# Side-chain swaps in a minibinder against a YxiG family protein

Target, a YxiG family protein from Bacillales (possibly one domain of it): MNKKDIELQRSLEFLANGWEVSKLDIDYLHETISLIVESIRQQQIVRTHITFKEVLSFYVYQEEVAYSETLDATYRLNDRGKDDNVFVSEIGFHRNGFGQVKIKCIDPEQTAINAITSKTNMYFQVNNKDHFFIECNAIEINDDVFEGLIQSSESLKITLD

Starting minibinder, 64 residues: MERFESDGYDVEMDYDDGLRLILTDLESGRRWEIDIDSEITDPERLIIGFRDEGERYLFEIERR

A model of the two together, with the target as the first chain:
Amino acid sequence: MNKKDIELQRSLEFLANGWEVSKLDIDYLHETISLIVESIRQQQIVRTHITFKEVLSFYVYQEEVAYSETLDATYRLNDRGKDDNVFVSEIGFHRNGFGQVKIKCIDPEQTAINAITSKTNMYFQVNNKDHFFIECNAIEINDDVFEGLIQSSESLKITLD
Amino acid sequence: MERFESDGYDVEMDYDDGLRLILTDLESGRRWEIDIDSEITDPERLIIGFRDEGERYLFEIERR
Repeated sequence: MNKKDIELQRSLEFLANGWEVSKLDIDYLHETISLIVESIRQQQIVRTHITFKEVLSFYVYQEEVAYSETLDATYRLNDRGKDDNVFVSEIGFHRNGFGQVKIKCIDPEQTAINAITSKTNMYFQVNNKDHFFIECNAIEINDDVFEGLIQSSESLKITLD
Repeated sequence: MERFESDGYDVEMDYDDGLRLILTDLESGRRWEIDIDSEITDPERLIIGFRDEGERYLFEIERR
């Protein structure tokens, strides 16, 4: 793991301590996912702008219930009102990925099968239940840019009949 | 395994050993098999985006 990877991990770990989400935008046309998080420090609002760039794949899922470590209990998040706080409960980077997604497409009139394997290298969790797994090659945190995040050893795939 | 319709797709969902989705486009009959190697159980809403041969795909799946 190189120095830039360690720096990125540390930057994300700082944000995992209860920063509130004020904006989340998925712009897949421009291959970006954008996040604005806020915290109160020294009686002022501090904003951090996070942009996942060159997004190749992602998946988002919402659980019906969530576990609260503070309460050591599971509760139903669907009962929350629109005024509930939305906070980052976890965020991280692993170059080797947080999981693997395999996608096959079978056209009923074709014999060829297209297959894609994606390794999501970014993860964040909102409200202990909303999970975002992102495969991206770059991330911008305010003015800091981290590039080359995707493993280059898997850059070419060959599909045969 | 659960089966339902969402946003123009017939959806089969199995999460006994990771999340497995089978999506069939109701108009074209085109099928997508998606295996997510995560401990996902009983998701209420799922969004999946990816690229295949230069095209971008976005699936929004809800159980309602």

The site offered two strand edges. Binder strand 4 and the following loop paired with target residues 100–106, while binder strand 5 paired with target residues 56–62, a stretch containing the aromatic F58, Y59 and Y61. Binder strand 6 reached target Y28 and E31.

All structures and effects on binding were computed, so they are plausible estimates rather than measurements. Each trial was compared with the best design at that point, called the parent sequence.

## Trial 1: I40→N + L58→E

Binder I40 rested against target Y61, and binder L58 against target F58. The variant ranked lower than the parent sequence. N40 made no stable contact and E58 only grazed target F58, suggesting that polar side chains covered these rings poorly.

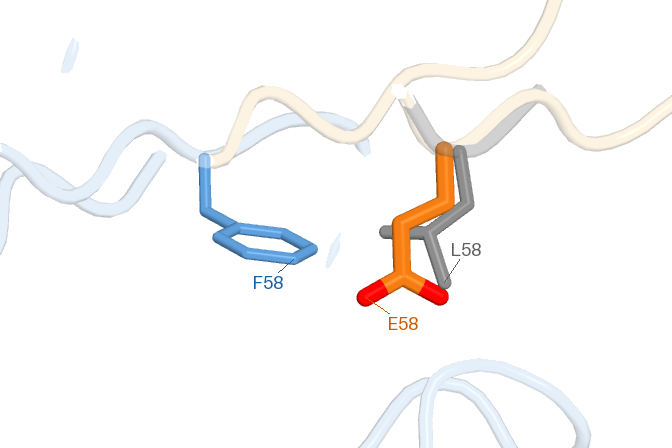
Binder L58→E beside target F58, with the old side chain gray, the new one orange and the target blue. Each close-up shows one of several predicted models, with close polar atoms joined by dashes; the text goes by what most predictions agree on, which may be fewer bonds.

## Trial 2: L46→A + R51→K + R64→M

Binder L46 touched target Y61, R51 bonded to target E31 and the L56 backbone, and R64 had no lasting partner. The predicted effect was negative. K51 kept the salt bridge but lost the backbone hydrogen bond. A46 still reached target Y61, though a methyl group probably buried less of the ring.

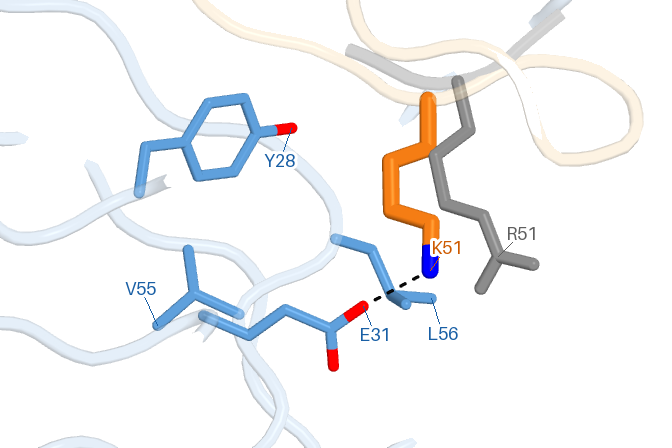
Binder R51→K with target Y28, E31, V55 and L56.

## Trial 3: L46→M + R56→N

Binder L46 lay on target Y61, while R56 touched target Y28 and formed a salt bridge with E31. The ranking hardly moved, and the parent sequence stayed. Both tyrosine contacts survived, so methionine seemed an adequate substitute and the lost salt bridge dispensable.

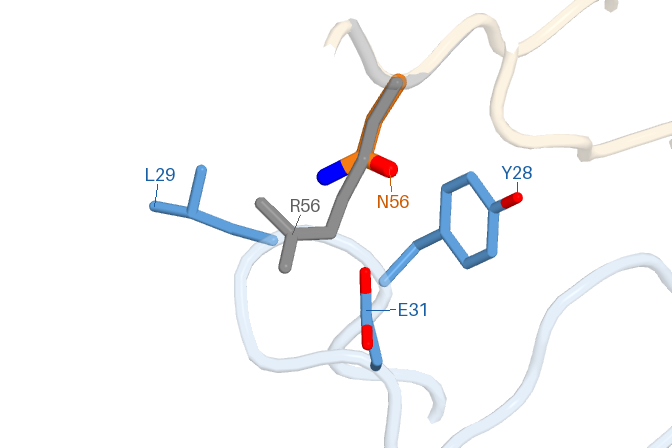
Binder R56→N near target Y28, L29 and E31.

## Trial 4: E44→L + L46→H

Binder E44 paired with the backbone of target Q62, beside L46 on target Y61. These swaps were expected to reduce affinity. L44 reached target V65 and H46 hydrogen-bonded to target Y59, but binder D37, P43 and R51 lost contacts. A polar histidine may have fitted this aromatic patch awkwardly.

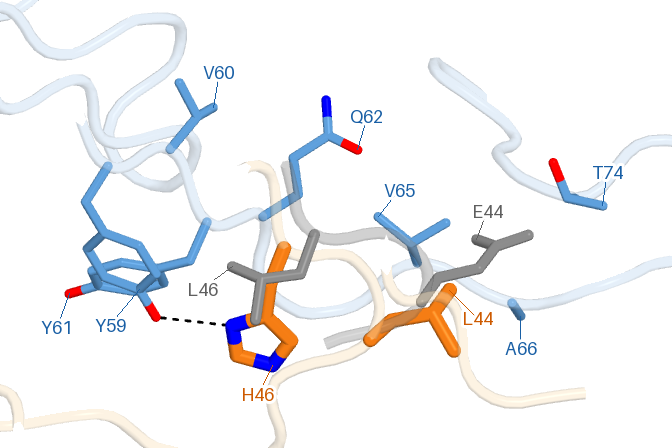
Binder E44→L + L46→H with target Y59, Y61, Q62 and V65.

## Trial 5: I34→L + R51→M + D52→E

Binder I34, R51 and D52 met target I103, E31 and I116, respectively. The design scored below the parent sequence. L34 and E52 kept their partners, whereas neutral M51 gave up the salt bridge, a plausible cause. Binder F50 also lost touch with target I116.

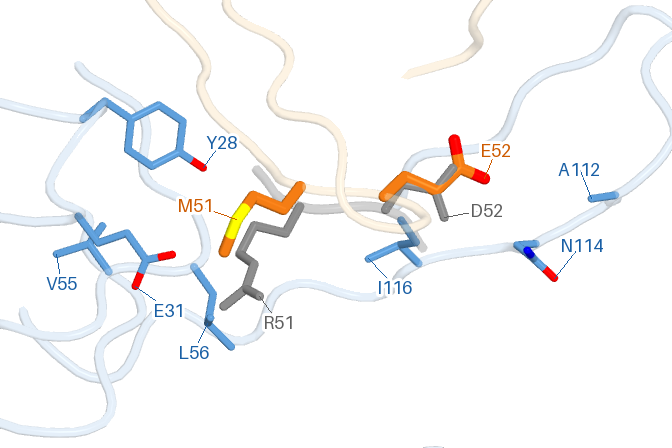
Binder R51→M + D52→E with target E31, L56 and I116.

## Trial 6: E33→D + R56→Y

Binder E33 paired with the backbone of target K104, and R56 engaged target Y28 and E31. Predicted affinity was essentially unchanged, and neither swap was kept. D33 preserved the pairing. Y56 traded the salt bridge for a hydrogen bond to the backbone of target V55, perhaps an even exchange.

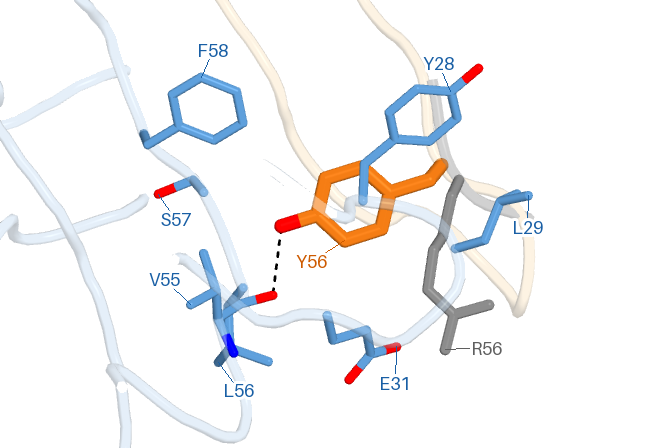
Binder R56→Y near target Y28, E31 and V55.

## Trial 7: R20→F + E44→R + R45→G

Binder E44 and R45 both bonded to the backbone of target Q62, while R20 had no regular contact. The variant ranked level with the parent sequence, which was retained. The backbone bonds held. A new salt bridge from R44 to target E64 may have offset the side-chain packing lost with G45.

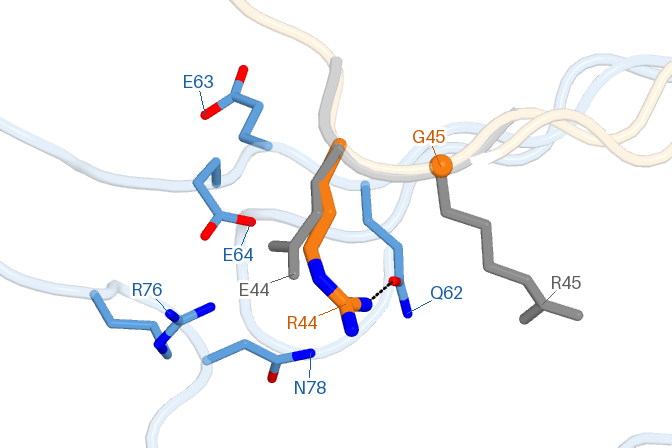
Binder E44→R + R45→G by target Q62, E63 and E64.

## Trial 8: R45→Q + D52→E

Binder R45 paired with and leaned on target Q62, and D52 touched target I116. This variant ranked far lower. It could not be placed reliably on the target, so no contacts explained the drop. Both E52 and a different swap at position 45 had previously allowed a defined interface.

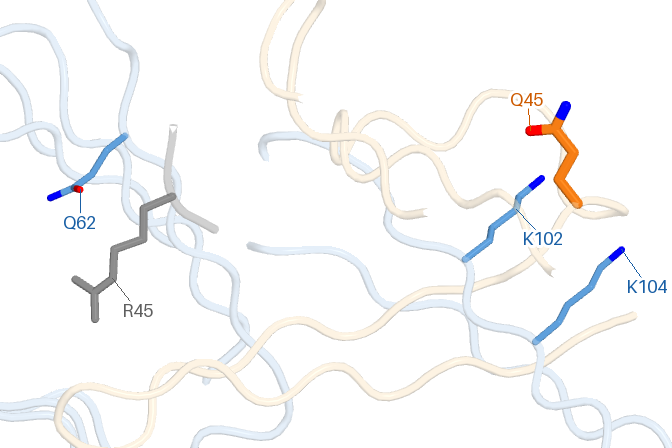
Binder R45→Q, overlaid on the parent's pose, with target Q62, K102 and K104.

## Trial 9: S38→N + D52→L

Binder S38, in a loop, hydrogen-bonded to target Y59, while D52 sat against target I116. The result was expected to be a stronger binder and became the parent sequence. N38 kept its bond, added another to the backbone of target F98 and reached target F133. L52 shifted to target N114. The longer amide probably anchored the loop better, although neither swap was tested alone.

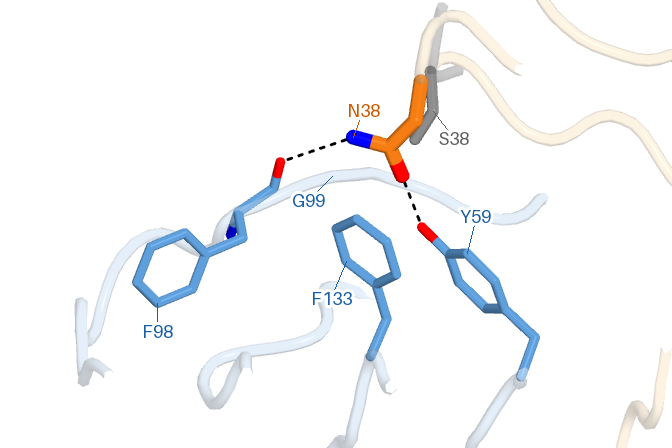
Binder S38→N among target Y59, F98, G99 and F133.

## Trial 10: N38→V + I47→Y + I48→V

Binder N38 bonded to target Y59 and F98, while I47 and I48 covered target F58 and Y59. Together the swaps were predicted to weaken binding. V38 retained only target F133, Y47 leaned on target V60, and V48 scarcely reached either ring. Lost hydrogen bonds and thinner packing could both have contributed.

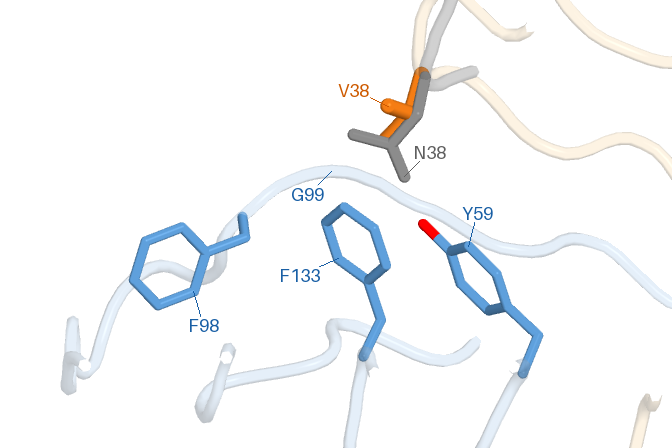
Binder N38→V among target Y59, F98, G99 and F133.

## Trial 11: I36→V + D42→A + G54→R

Binder I36 touched target Y59 and V101, D42 lay near the similarly charged target E64, and G54 had no persistent contact. The predicted effect was neutral, leaving the parent sequence in place. V36 kept both partners and R54 found none. A42 removed the charge repulsion without evident benefit.

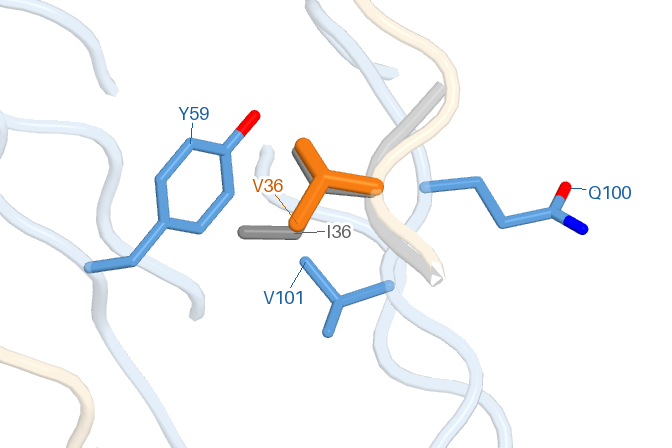
Binder I36→V with target Y59, Q100 and V101.

## Trial 12: P43→V + G49→W

Binder P43 only brushed target Y61 and Q62, and G49 offered just backbone pairing with target F58. The pair scored above the parent sequence and was carried forward. W49 kept the pairing and spread across target Y28, E31 and residues 55–58, while V43 settled on target Y61. The large indole likely covered surface that glycine had left bare, though valine may share the credit.

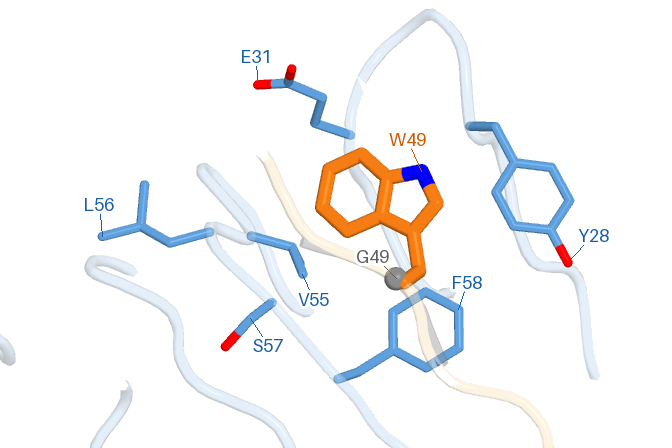
Binder G49→W with target Y28, E31, V55, L56, S57 and F58.

## Trial 13: R51→V + L52→K

Binder R51 formed a salt bridge with target E31, and L52 touched target N114. A weaker binder was expected from these swaps. V51 made a backbone bond to target L56, and K52 moved to target I116. As in trial 5, losing the charge pair was a likely cost.

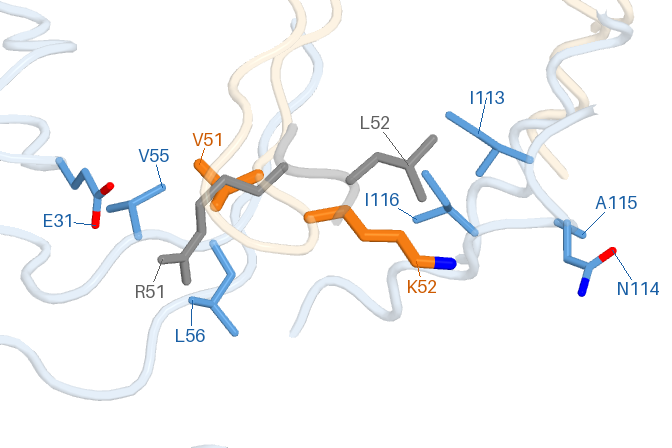
Binder R51→V + L52→K near target E31, L56, N114 and I116.

## Trial 14: R30→Y + W32→L

Binder R30 met target C105 and D107, while W32 covered target I103 and C105. The design ranked lower. Both new residues touched only target C105. Removing the positive charge, the aromatic ring or both may have been responsible.

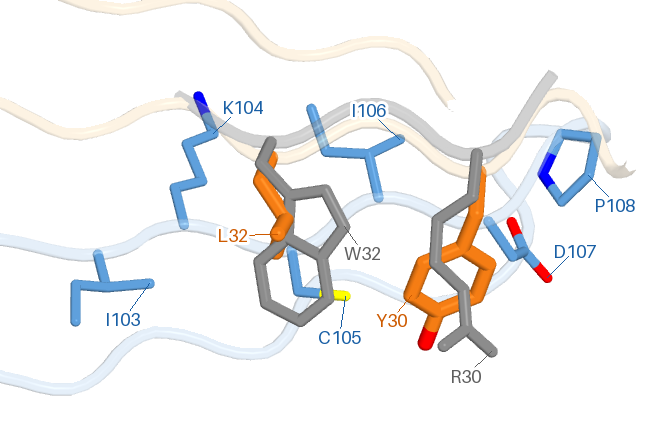
Binder R30→Y + W32→L along target I103, C105 and D107.

## Trial 15: I47→V + L58→P

Binder I47 paired with the backbone of target V60, and L58 now rested on target Y28. The effect on predicted binding was negative. V47 held the pairing, but P58 lost its contact. Proline, which lacks a backbone NH, may also have disturbed binder strand 6.

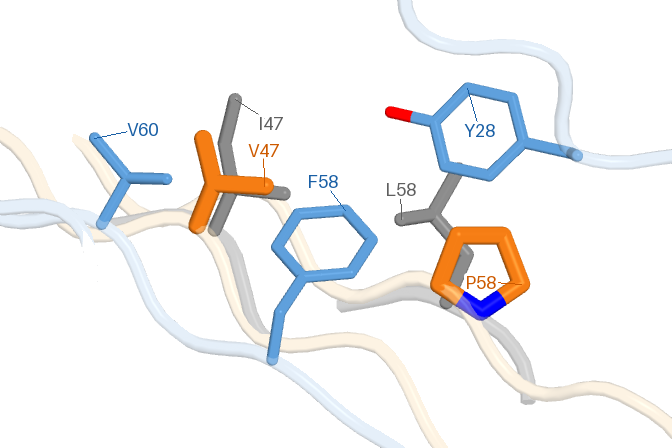
Binder I47→V + L58→P with target Y28, F58 and V60.

## Trial 16: G29→K + D42→S + L46→I

Binder G29 skimmed target P108, D42 bonded to the backbone of target E64 despite their like charges, and L46 touched target Y61. The swaps were expected to enhance affinity, and all were kept. K29 and I46 had unchanged partners, while S42 lightly brushed target residues 62–65. Relieved repulsion may have helped, but trial 11 removed that charge without a gain, so the cause remained unclear.

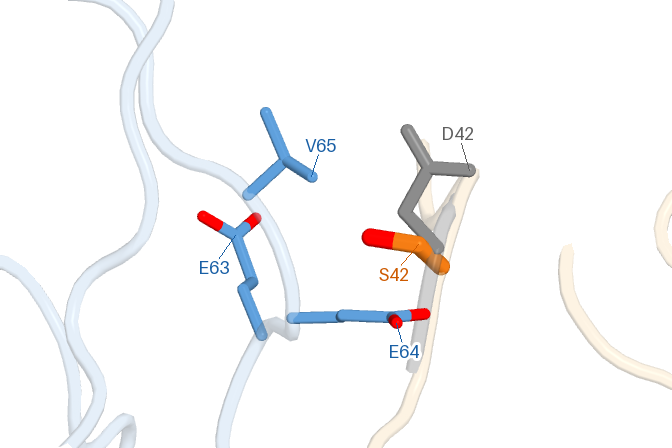
Binder D42→S beside target E63, E64 and V65.

## Trial 17: R30→K + W32→F

Binder R30 formed a salt bridge with target D107, and W32 lay over target I103 and C105. The variant scored about even with the parent sequence and was not adopted. K30 still touched target D107, without the bridge, and F32 kept only target C105. Comparison with trial 14 suggested that retaining charge or aromatic character mattered more than those exact contacts.

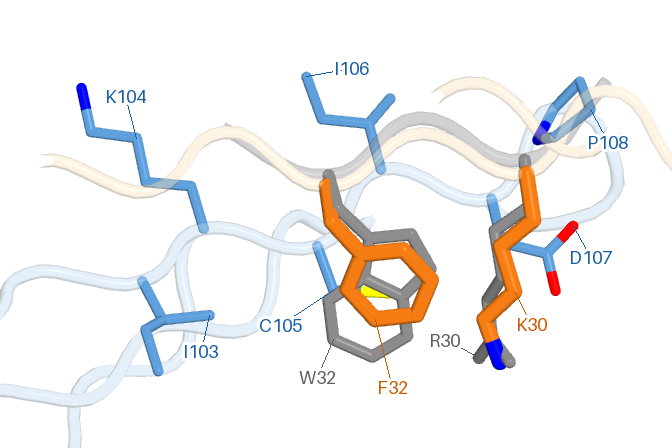
Binder R30→K + W32→F along target I103, C105 and D107.

## Trial 18: R30→K + N38→T + S42→D

Binder R30 paired with target D107, N38 bonded to target Y59 and F98, and S42 sat loosely by target E64. This combination ranked below the parent sequence. K30 lost the salt bridge, D42 restored the repulsion, and T38 lost its hydrogen bonds as neighbouring D37 also shed contacts. Since K30 had been tolerated, the loop swaps were the likelier cause.

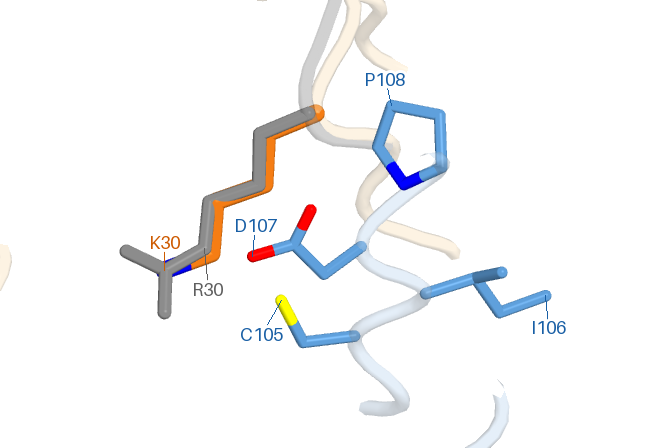
Binder R30→K near target C105, I106, D107 and P108.

## The resulting design

The best design came from trial 16 and carried G29→K + S38→N + D42→S + P43→V + L46→I + G49→W + D52→L. It ranked far higher than the start, with a confidently predicted interface.

Final sequence: MERFESDGYDVEMDYDDGLRLILTDLESKRRWEIDIDNEITSVERIIIWFRLEGERYLFEIERR

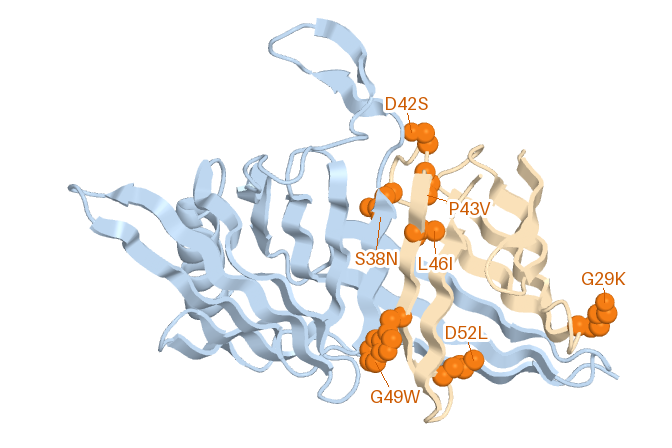
The final complex, with the target pale blue, the binder pale orange and side chains changed from the start as orange spheres.

## What this target wants from a binder

The predictions favored backbone pairing along both target strands, supported by hydrophobic side chains. Binder W32, I34, I36 and F50 covered target Y59, V101, I103, C105 and I116, while I40, V43 and I46 surrounded target Y61.

Swaps always came in groups, so individual preferences remained inferences. The favored binder had a large aromatic at 49 to span target Y28 and F58, asparagine at 38 to link target Y59 and F98, and arginine at 51 facing target E31. It also had leucine at 52 and a neutral residue at 42, near acidic target E64. Binder position 56 tolerated variety.

The predictions disfavored designs with polar residues at binder 40 or 58, proline at 58, alanine or histidine at 46, valine or threonine at 38, an uncharged residue at 51, or the joint loss of the positive charge at 30 and the aromatic ring at 32.